# A nanobody against a ROK family protein, side chain by side chain

An arginine projects from a helix of the target, a ROK family protein from Candidatus Minimicrobia. The starting binder, a nanobody of 119 residues, meets it with a glutamate, a phenylalanine and a tyrosine. All structures and outcomes here are computed rather than measured, and real binding may differ.

Target sequence: MIITVDTGGTKTLVASFDEEKNPKHIIKFPTPKNVNQYIQRVADQIHLIANDKPIDAISVALPGVVKDGVAVWCQNFGWNNQPIRELFSEHFPIATNIYRQ

Starting nanobody: EVQLQESGGGLVQAGGSLRLSCAASGRTSSIKMMGWFRQAPGKEREFVAEIIWIGGRTYYADSVKGRFTISRDNAKNTVYLQMNSLKPEDTAVYYCAALAGRDELEWYWGQGTQVTVSS

The predicted pose of the binder on its target:
């Protein structure tokens, strides 16, 4: 399955897609402003919707400036140089794709 | 199939407390998460709190953080929402929700319980 994370200033959406690229499960929740709380909340939601099924890819969209898996600047959250890809690697064996919206 | 039954709603003065309960029945061994949502008249249903079944981690909406506490009992088929320092803006129908399933996850909803906070 494919997992996408759409991180907005106020709300975050986590979605799963089947082999036909149709959305299967969609969970929306308030965006945690603390980076460690954000990582944990998103990781929990991904684990829930995966339901022990294999994850083929995880893509995470962040507001602001992203470079090489690092959130260089996310103004709405006060994040500076946060290593988002590395933080997610503690939760998932596959690399996460981190990009700006 | 999972069935959810809320209880504990009512009328309370601002600053007061209420405790909501949600009892799950049916195929409860497939429950992955339970939580609370609320809907005020003319507004969309909004997230309040959730508890992840494995590990027991909890999450809250910012508007209730520090005032509301989600928990579950030792039987693991009932969740509670302890609501303290209630405000008129907490007035809503409160819905219990569960995410459950062995192969396909589905959302299950209770019928709702009314909470009214008077000023």

Numbering runs sequentially along each chain, without an antibody scheme. The arginine is target R41, on a helix that also carries Q40, D44, Q45, L48 and I49. The binder's CDR2 loop lies against this helix, while CDR1 reaches target L48 and N51. CDR3 spans the target loop from N51 to K53 and a neighbouring strand bearing H25 and I27.

## CDR3 at the end of the helix

What consequence does L to W at position 105 have for binding? Prediction: binding becomes much weaker, so the starting design stays.

Binder L105 nestles among target H25, I49 and N51. With tryptophan there, the nanobody cannot be placed reliably on the target. The large, rigid ring may not fit between strand and helix, though there are no dependable new contacts to confirm this.

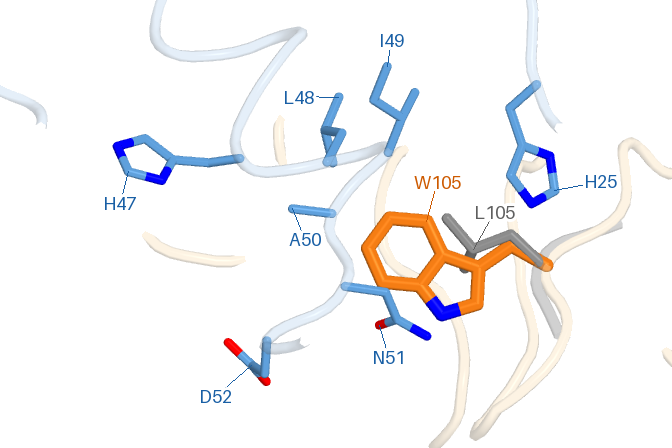
L to W at position 105, laid onto the earlier pose near target H25, I49 and N51, with the old side chain grey, the new one orange and target residues blue. Dashes in these pictures mark polar contacts in a single prediction; a bond that most other predictions lack is treated as absent in the text.

Could D to P at position 103 boost binding? Prediction: yes, it likely does, and this mutant becomes the best design so far.

Both residues hydrogen-bond to target K53 through their backbone, so that bond does not need the aspartate side chain. Elsewhere, binder K32 gains a salt bridge with target D52, while binder R102 loses its backbone bond to target N51. Proline restricts backbone rotation and may hold CDR3 in a shape that suits the target loop.

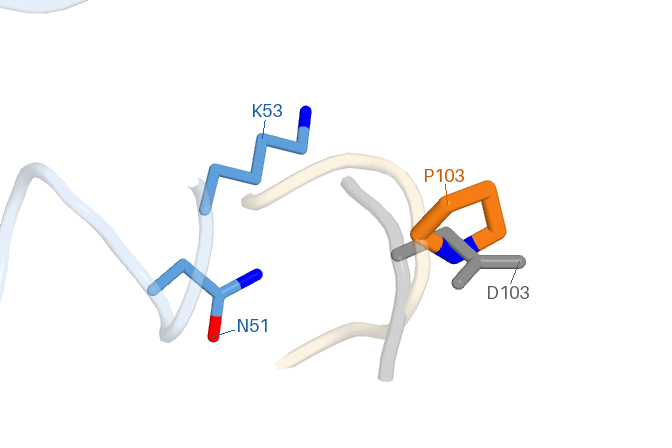
D to P at position 103, beside target N51 and K53.

## The helix face and the adjoining loop

Is R to K at position 57 harmful or helpful? Prediction: very harmful, apparently, and arginine stays.

In CDR2, binder R57 rests against target Q40 and D44 and forms a salt bridge with the latter. Lysine keeps the charge, yet the mutant has no trustworthy placement. Positive charge alone seems insufficient, and arginine's flat, hydrogen-bonding end may be what matters.

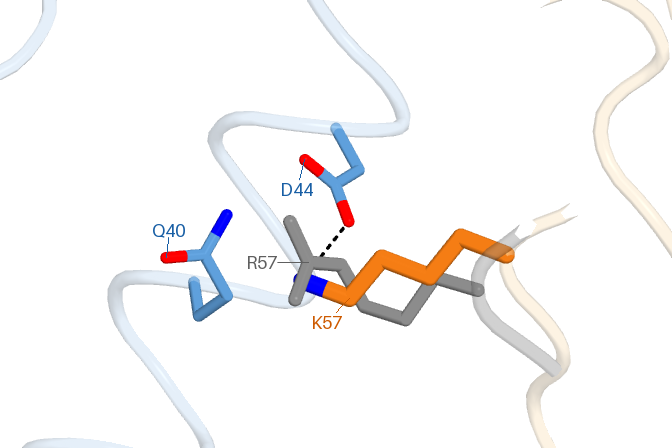
R to K at position 57, beside target Q40 and D44.

Do M to A at position 33, R to Y at position 102 and P to Y at position 103 together favour binding or disfavour it? Prediction: they disfavour it, and none is kept.

Binder A33 still touches target L48. Y102 makes a backbone hydrogen bond to target N51, which arginine only grazed, and Y103 keeps the one to target K53. Binder L99 and W107 gain contact with target L48 and I27, respectively. However, binder K32 loses its salt bridge, E50 its bond to target Q45, and G101 its bond to target N51. These polar losses may outweigh the gains, but no single mutation can be blamed.

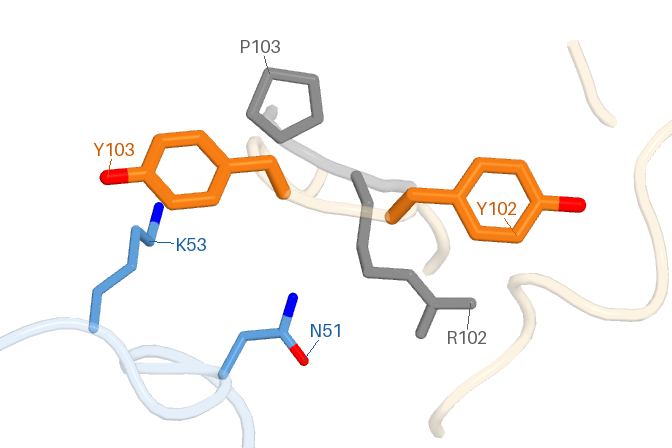
R to Y at position 102 and P to Y at position 103, beside target N51 and K53.

Does combining R to H at position 57, L to I at position 99 and E to D at position 104 improve binding? Prediction: yes, and all three are carried forward.

Binder H57 stays against target Q40 and D44, trading the salt bridge for hydrogen bonds to both. I99 settles onto target L48, which leucine scarcely reached; binder K32 and L105 also meet L48 as I52 leaves it. The shorter D104 gives up glutamate's salt bridges with target K24 and K53. A closer fit along the helix may explain the gain, although the credit belongs to the set.

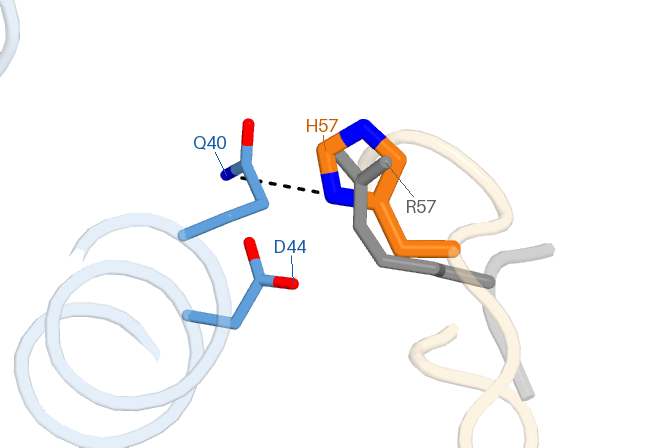
R to H at position 57, beside target Q40 and D44.

Is the reversal, H to R at position 57, bad news for binding? Prediction: yes, binding suffers, and histidine stays.

Arginine still lies against target Q40 and D44, but a salt bridge to D44 replaces histidine's hydrogen bonds. This mutant isolates position 57 and suggests that, in this design, the compact polar ring contributes to the previous gain.

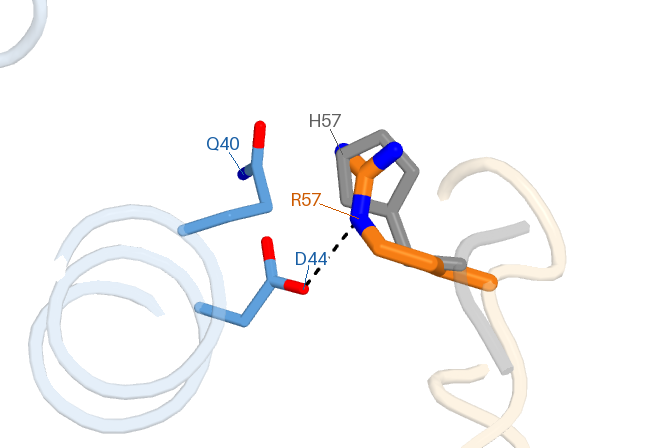
H to R at position 57, beside target Q40 and D44.

## CDR2 around target R41

What does Y to T at position 59 do to binding? Prediction: binding becomes much weaker, and the mutation is dropped.

Binder Y59 lies across target Q40, R41 and D44, hydrogen-bonding to D44 and to the backbone of the other two. The threonine mutant finds no reliable pose. Threonine also has a hydroxyl, but presumably lacks the reach and broad surface that the ring provides.

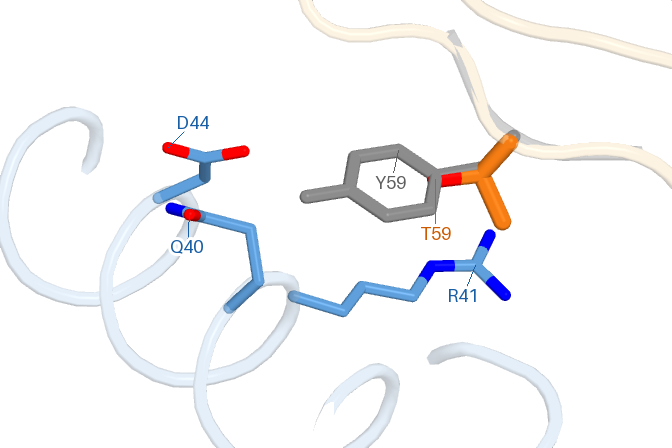
Y to T at position 59, laid onto the earlier pose beside target Q40, R41 and D44.

Could H to N at position 57, Y to H at position 59 and P to Y at position 103 strengthen binding? Prediction: no, they likely reduce it greatly, and all are discarded.

Before the change, binder H57 and Y59 share the patch around target Q40 and D44, while the P103 backbone bonds to target N51 and K53. Afterwards, the complex is too uncertain to read. Helix and loop contacts are altered at once, so their effects cannot be separated.

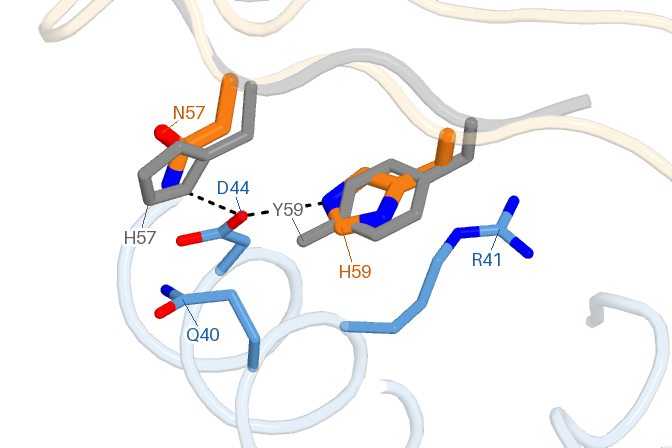
H to N at position 57 and Y to H at position 59, beside target Q40, R41 and D44.

Is Y to E at position 59 harmful or helpful? Prediction: very harmful, apparently, so tyrosine remains.

Glutamate might in principle pair with target R41, but no dependable pose emerges. It removes the ring that covered the helix and would bring a negative charge near target D44, both plausible costs.

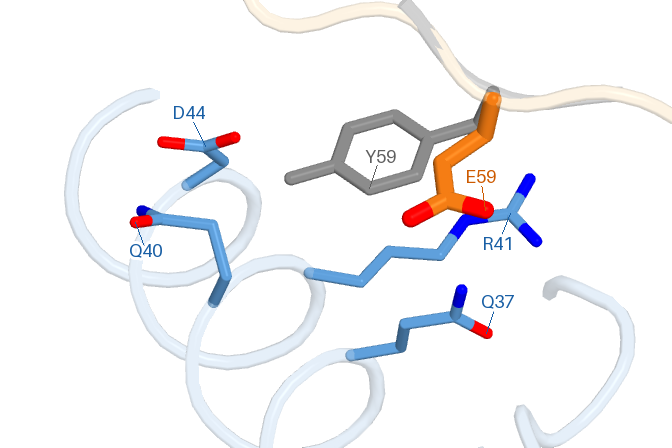
Y to E at position 59, laid onto the earlier pose beside target Q37, Q40, R41 and D44.

## Around target I27, L48 and I49

Does L to M at position 105 favour binding or disfavour it? Prediction: it favours binding, and the mutation joins the best design so far.

Leucine at this stage touches target L48, I49 and N51. Methionine keeps I49 and N51, leaves L48 and reaches H25 and I27 on the strand. Binder K32 meanwhile loses its contact with target L48 and its hydrogen bond to N51. A slender, flexible side chain may thread into a space that tryptophan cannot use.

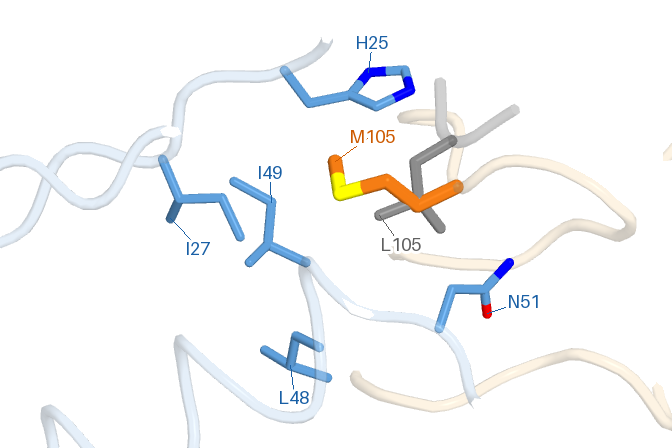
L to M at position 105, among target H25, I27, L48, I49 and N51.

Do M to A at position 33, H to R at position 57 and A to V at position 100 improve binding? Prediction: no, they make it worse and are set aside.

Binder A33 retains contact with target L48, and R57 swaps a hydrogen bond to target D44 for a salt bridge. Neither residue at position 100 touches the target consistently. Binder K32 and P103 lose contacts with target N51, and Y59 loses a hydrogen bond to target Q40. Alanine at position 33 has now appeared in two poorer mutants, but never alone, so its own effect is unresolved.

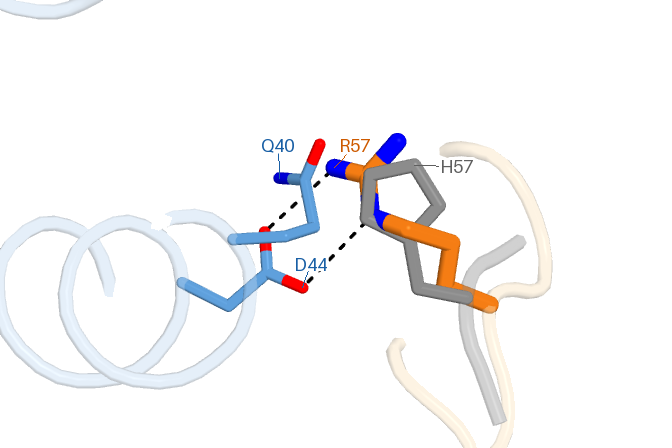
H to R at position 57, shown with target Q40 and D44.

## CDR1 between helix and loop

Is K to N at position 32 bad news for binding? Prediction: yes, binding suffers badly, and lysine is retained.

Binder K32 leans on target N51 and pairs with the negative charge of D52. Asparagine, shorter and neutral, touches target L48 instead, and binder Y59 loses a hydrogen bond to target Q40. Lysine's length and charge probably help tie CDR1 to the target loop.

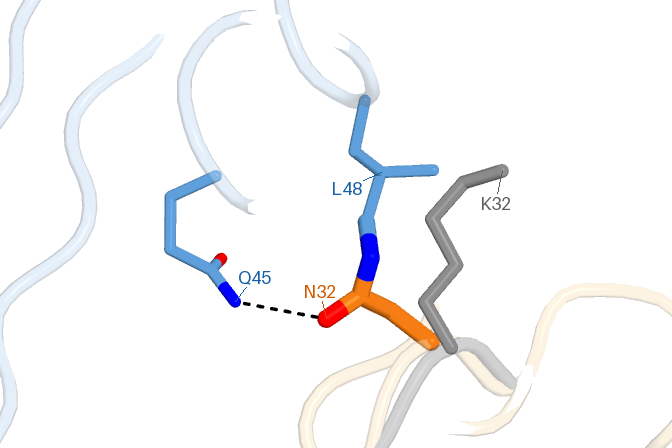
K to N at position 32, with the old binder laid onto the new pose, near target Q45 and L48.

What consequence does M to Y at position 33 have? Prediction: binding becomes much weaker, so methionine stays.

Both side chains contact target L48, so the local contact does not explain the drop. Farther away, binder K32 slips off target N51 and Y59 loses its hydrogen bonds to target Q40. The bulkier ring may nudge the whole nanobody out of position.

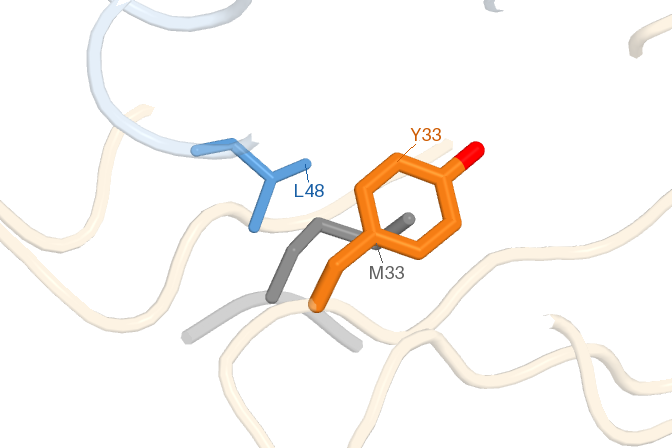
M to Y at position 33, beside target L48.

## CDR2 on the helix, CDR3 on the loop

With M105 now present, could H to R at position 57 boost binding? Prediction: no, binding likely stays level, and histidine is kept.

Arginine again replaces a hydrogen bond to target D44 with a salt bridge. Binder Y59 loses its hydrogen bonds to target Q40 and R41, while W107 gains contact with target I27, perhaps in compensation. The same mutation was unfavourable earlier, which shows that a preference at one position can depend on the rest of the design.

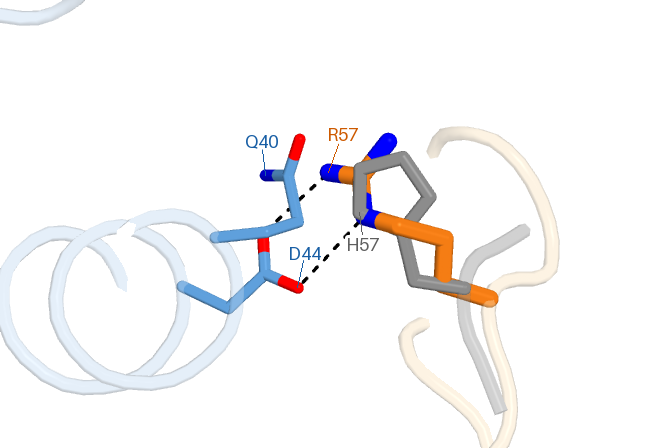
H to R at position 57, next to target Q40 and D44.

Is P to D at position 103 harmful or helpful? Prediction: very harmful, apparently, and proline stays.

The backbone bond from this position moves from target N51 to K53, and binder R102 bonds to N51 instead. Binder K32 shifts to touch target L48 and hydrogen-bond to N51, abandoning its salt bridge with D52. That bridge first appeared with proline, suggesting that the shape of CDR3 influences how CDR1 meets the target.

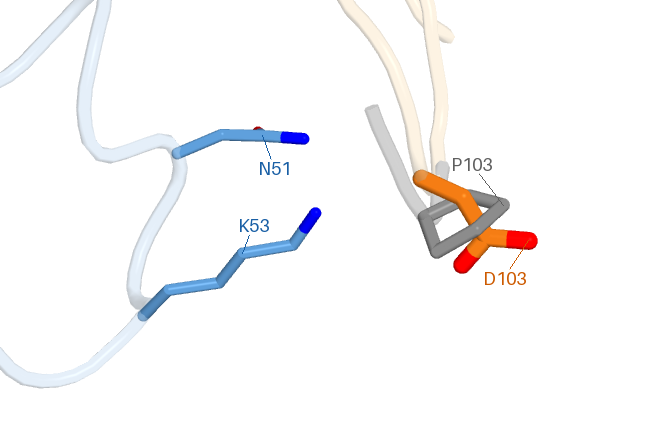
P to D at position 103, beside target N51 and K53.

Does Y to D at position 59 favour binding or disfavour it? Prediction: it strongly disfavours it and is not adopted.

Tyrosine covers and hydrogen-bonds to target Q40, R41 and D44, whereas aspartate leaves the nanobody without a credible placement. Repulsion from D44 could contribute, but neutral threonine also fared very poorly, so charge is unlikely to be the whole explanation.

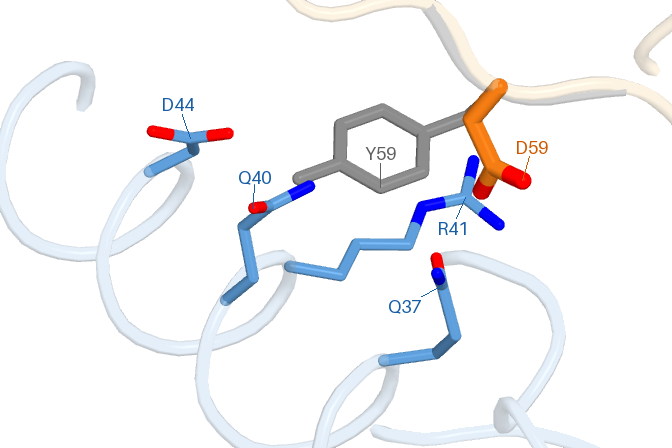
Y to D at position 59, laid onto the earlier pose beside target Q37, Q40, R41 and D44.

Does Y to A at position 59 improve binding? Prediction: no, it makes binding far worse, and tyrosine is kept.

Alanine removes the ring and hydroxyl that met the target helix without adding a charge, and again the pose is unreliable. The simplest reading of all the mutants here is that the site needs tyrosine's combination of surface and hydrogen-bonding reach.

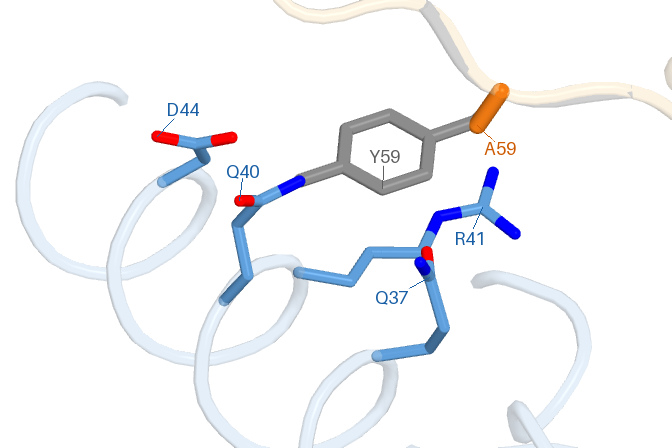
Y to A at position 59, laid onto the earlier pose beside target Q37, Q40, R41 and D44.

Is P to T at position 103 bad news for binding? Prediction: yes, binding suffers greatly, so proline remains.

Proline's backbone bonds to target N51, while threonine only brushes K53. As with aspartate, binder R102 takes up a bond to N51 and K32 loses its salt bridge with target D52. Binder M33 also leaves target L48. Since a neutral and an acidic replacement behave alike, the likely cause is the loss of proline's rigidity.

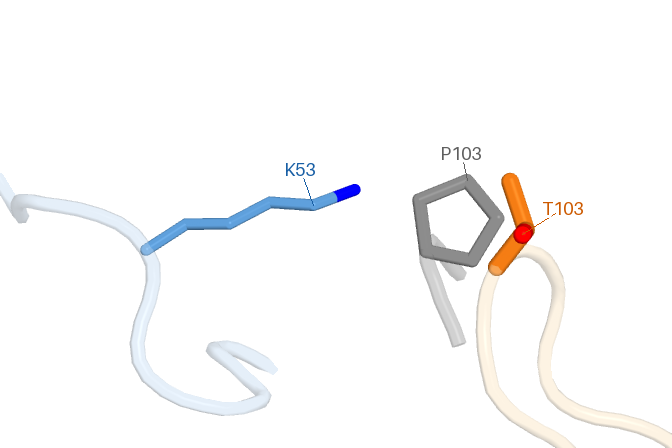
P to T at position 103, beside target K53.

## The whole interface

The best design overall carries R to H at position 57, L to I at position 99, D to P at position 103, E to D at position 104 and L to M at position 105. It is predicted to bind far better than the starting nanobody, and its interface is modelled with confidence.

Final nanobody: EVQLQESGGGLVQAGGSLRLSCAASGRTSSIKMMGWFRQAPGKEREFVAEIIWIGGHTYYADSVKGRFTISRDNAKNTVYLQMNSLKPEDTAVYYCAAIAGRPDMEWYWGQGTQVTVSS

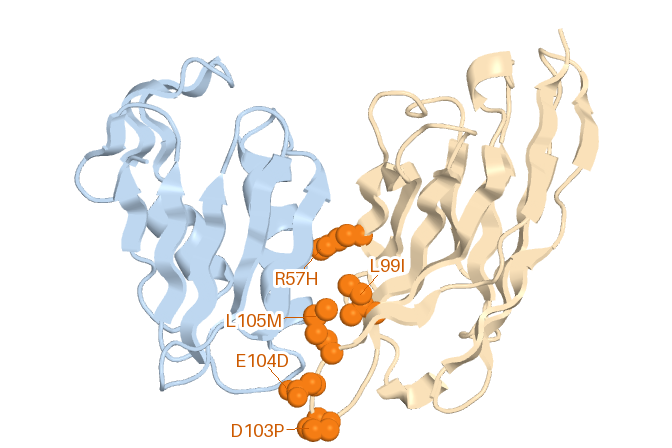
The whole final complex, with the target pale blue, the binder pale orange and the side chains that differ from the start as orange spheres.

So what does this target want from a binder? On the helix, the predictions favour tyrosine at binder position 59, lying across target Q40, R41 and D44. Beside it, position 57 suits a flat hydrogen-bonding group: histidine or, depending on context, arginine. Binder F47 and E50 also engage target R41, and D62 pairs with target K33, although these positions are untested.

At the target loop, the predictions favour lysine at binder position 32 to reach D52, together with proline at position 103. For the hydrophobic surface they favour flexible methionines, at position 33 against target L48 and at position 105 between the strand and I49. Binder I99 and D104 belong to the best design, but their separate value is unknown.

The changes to avoid, on these predictions, are small or acidic residues at position 59, lysine at 57, asparagine at 32, aspartate or threonine at 103, and bulky aromatic rings at 33 or 105.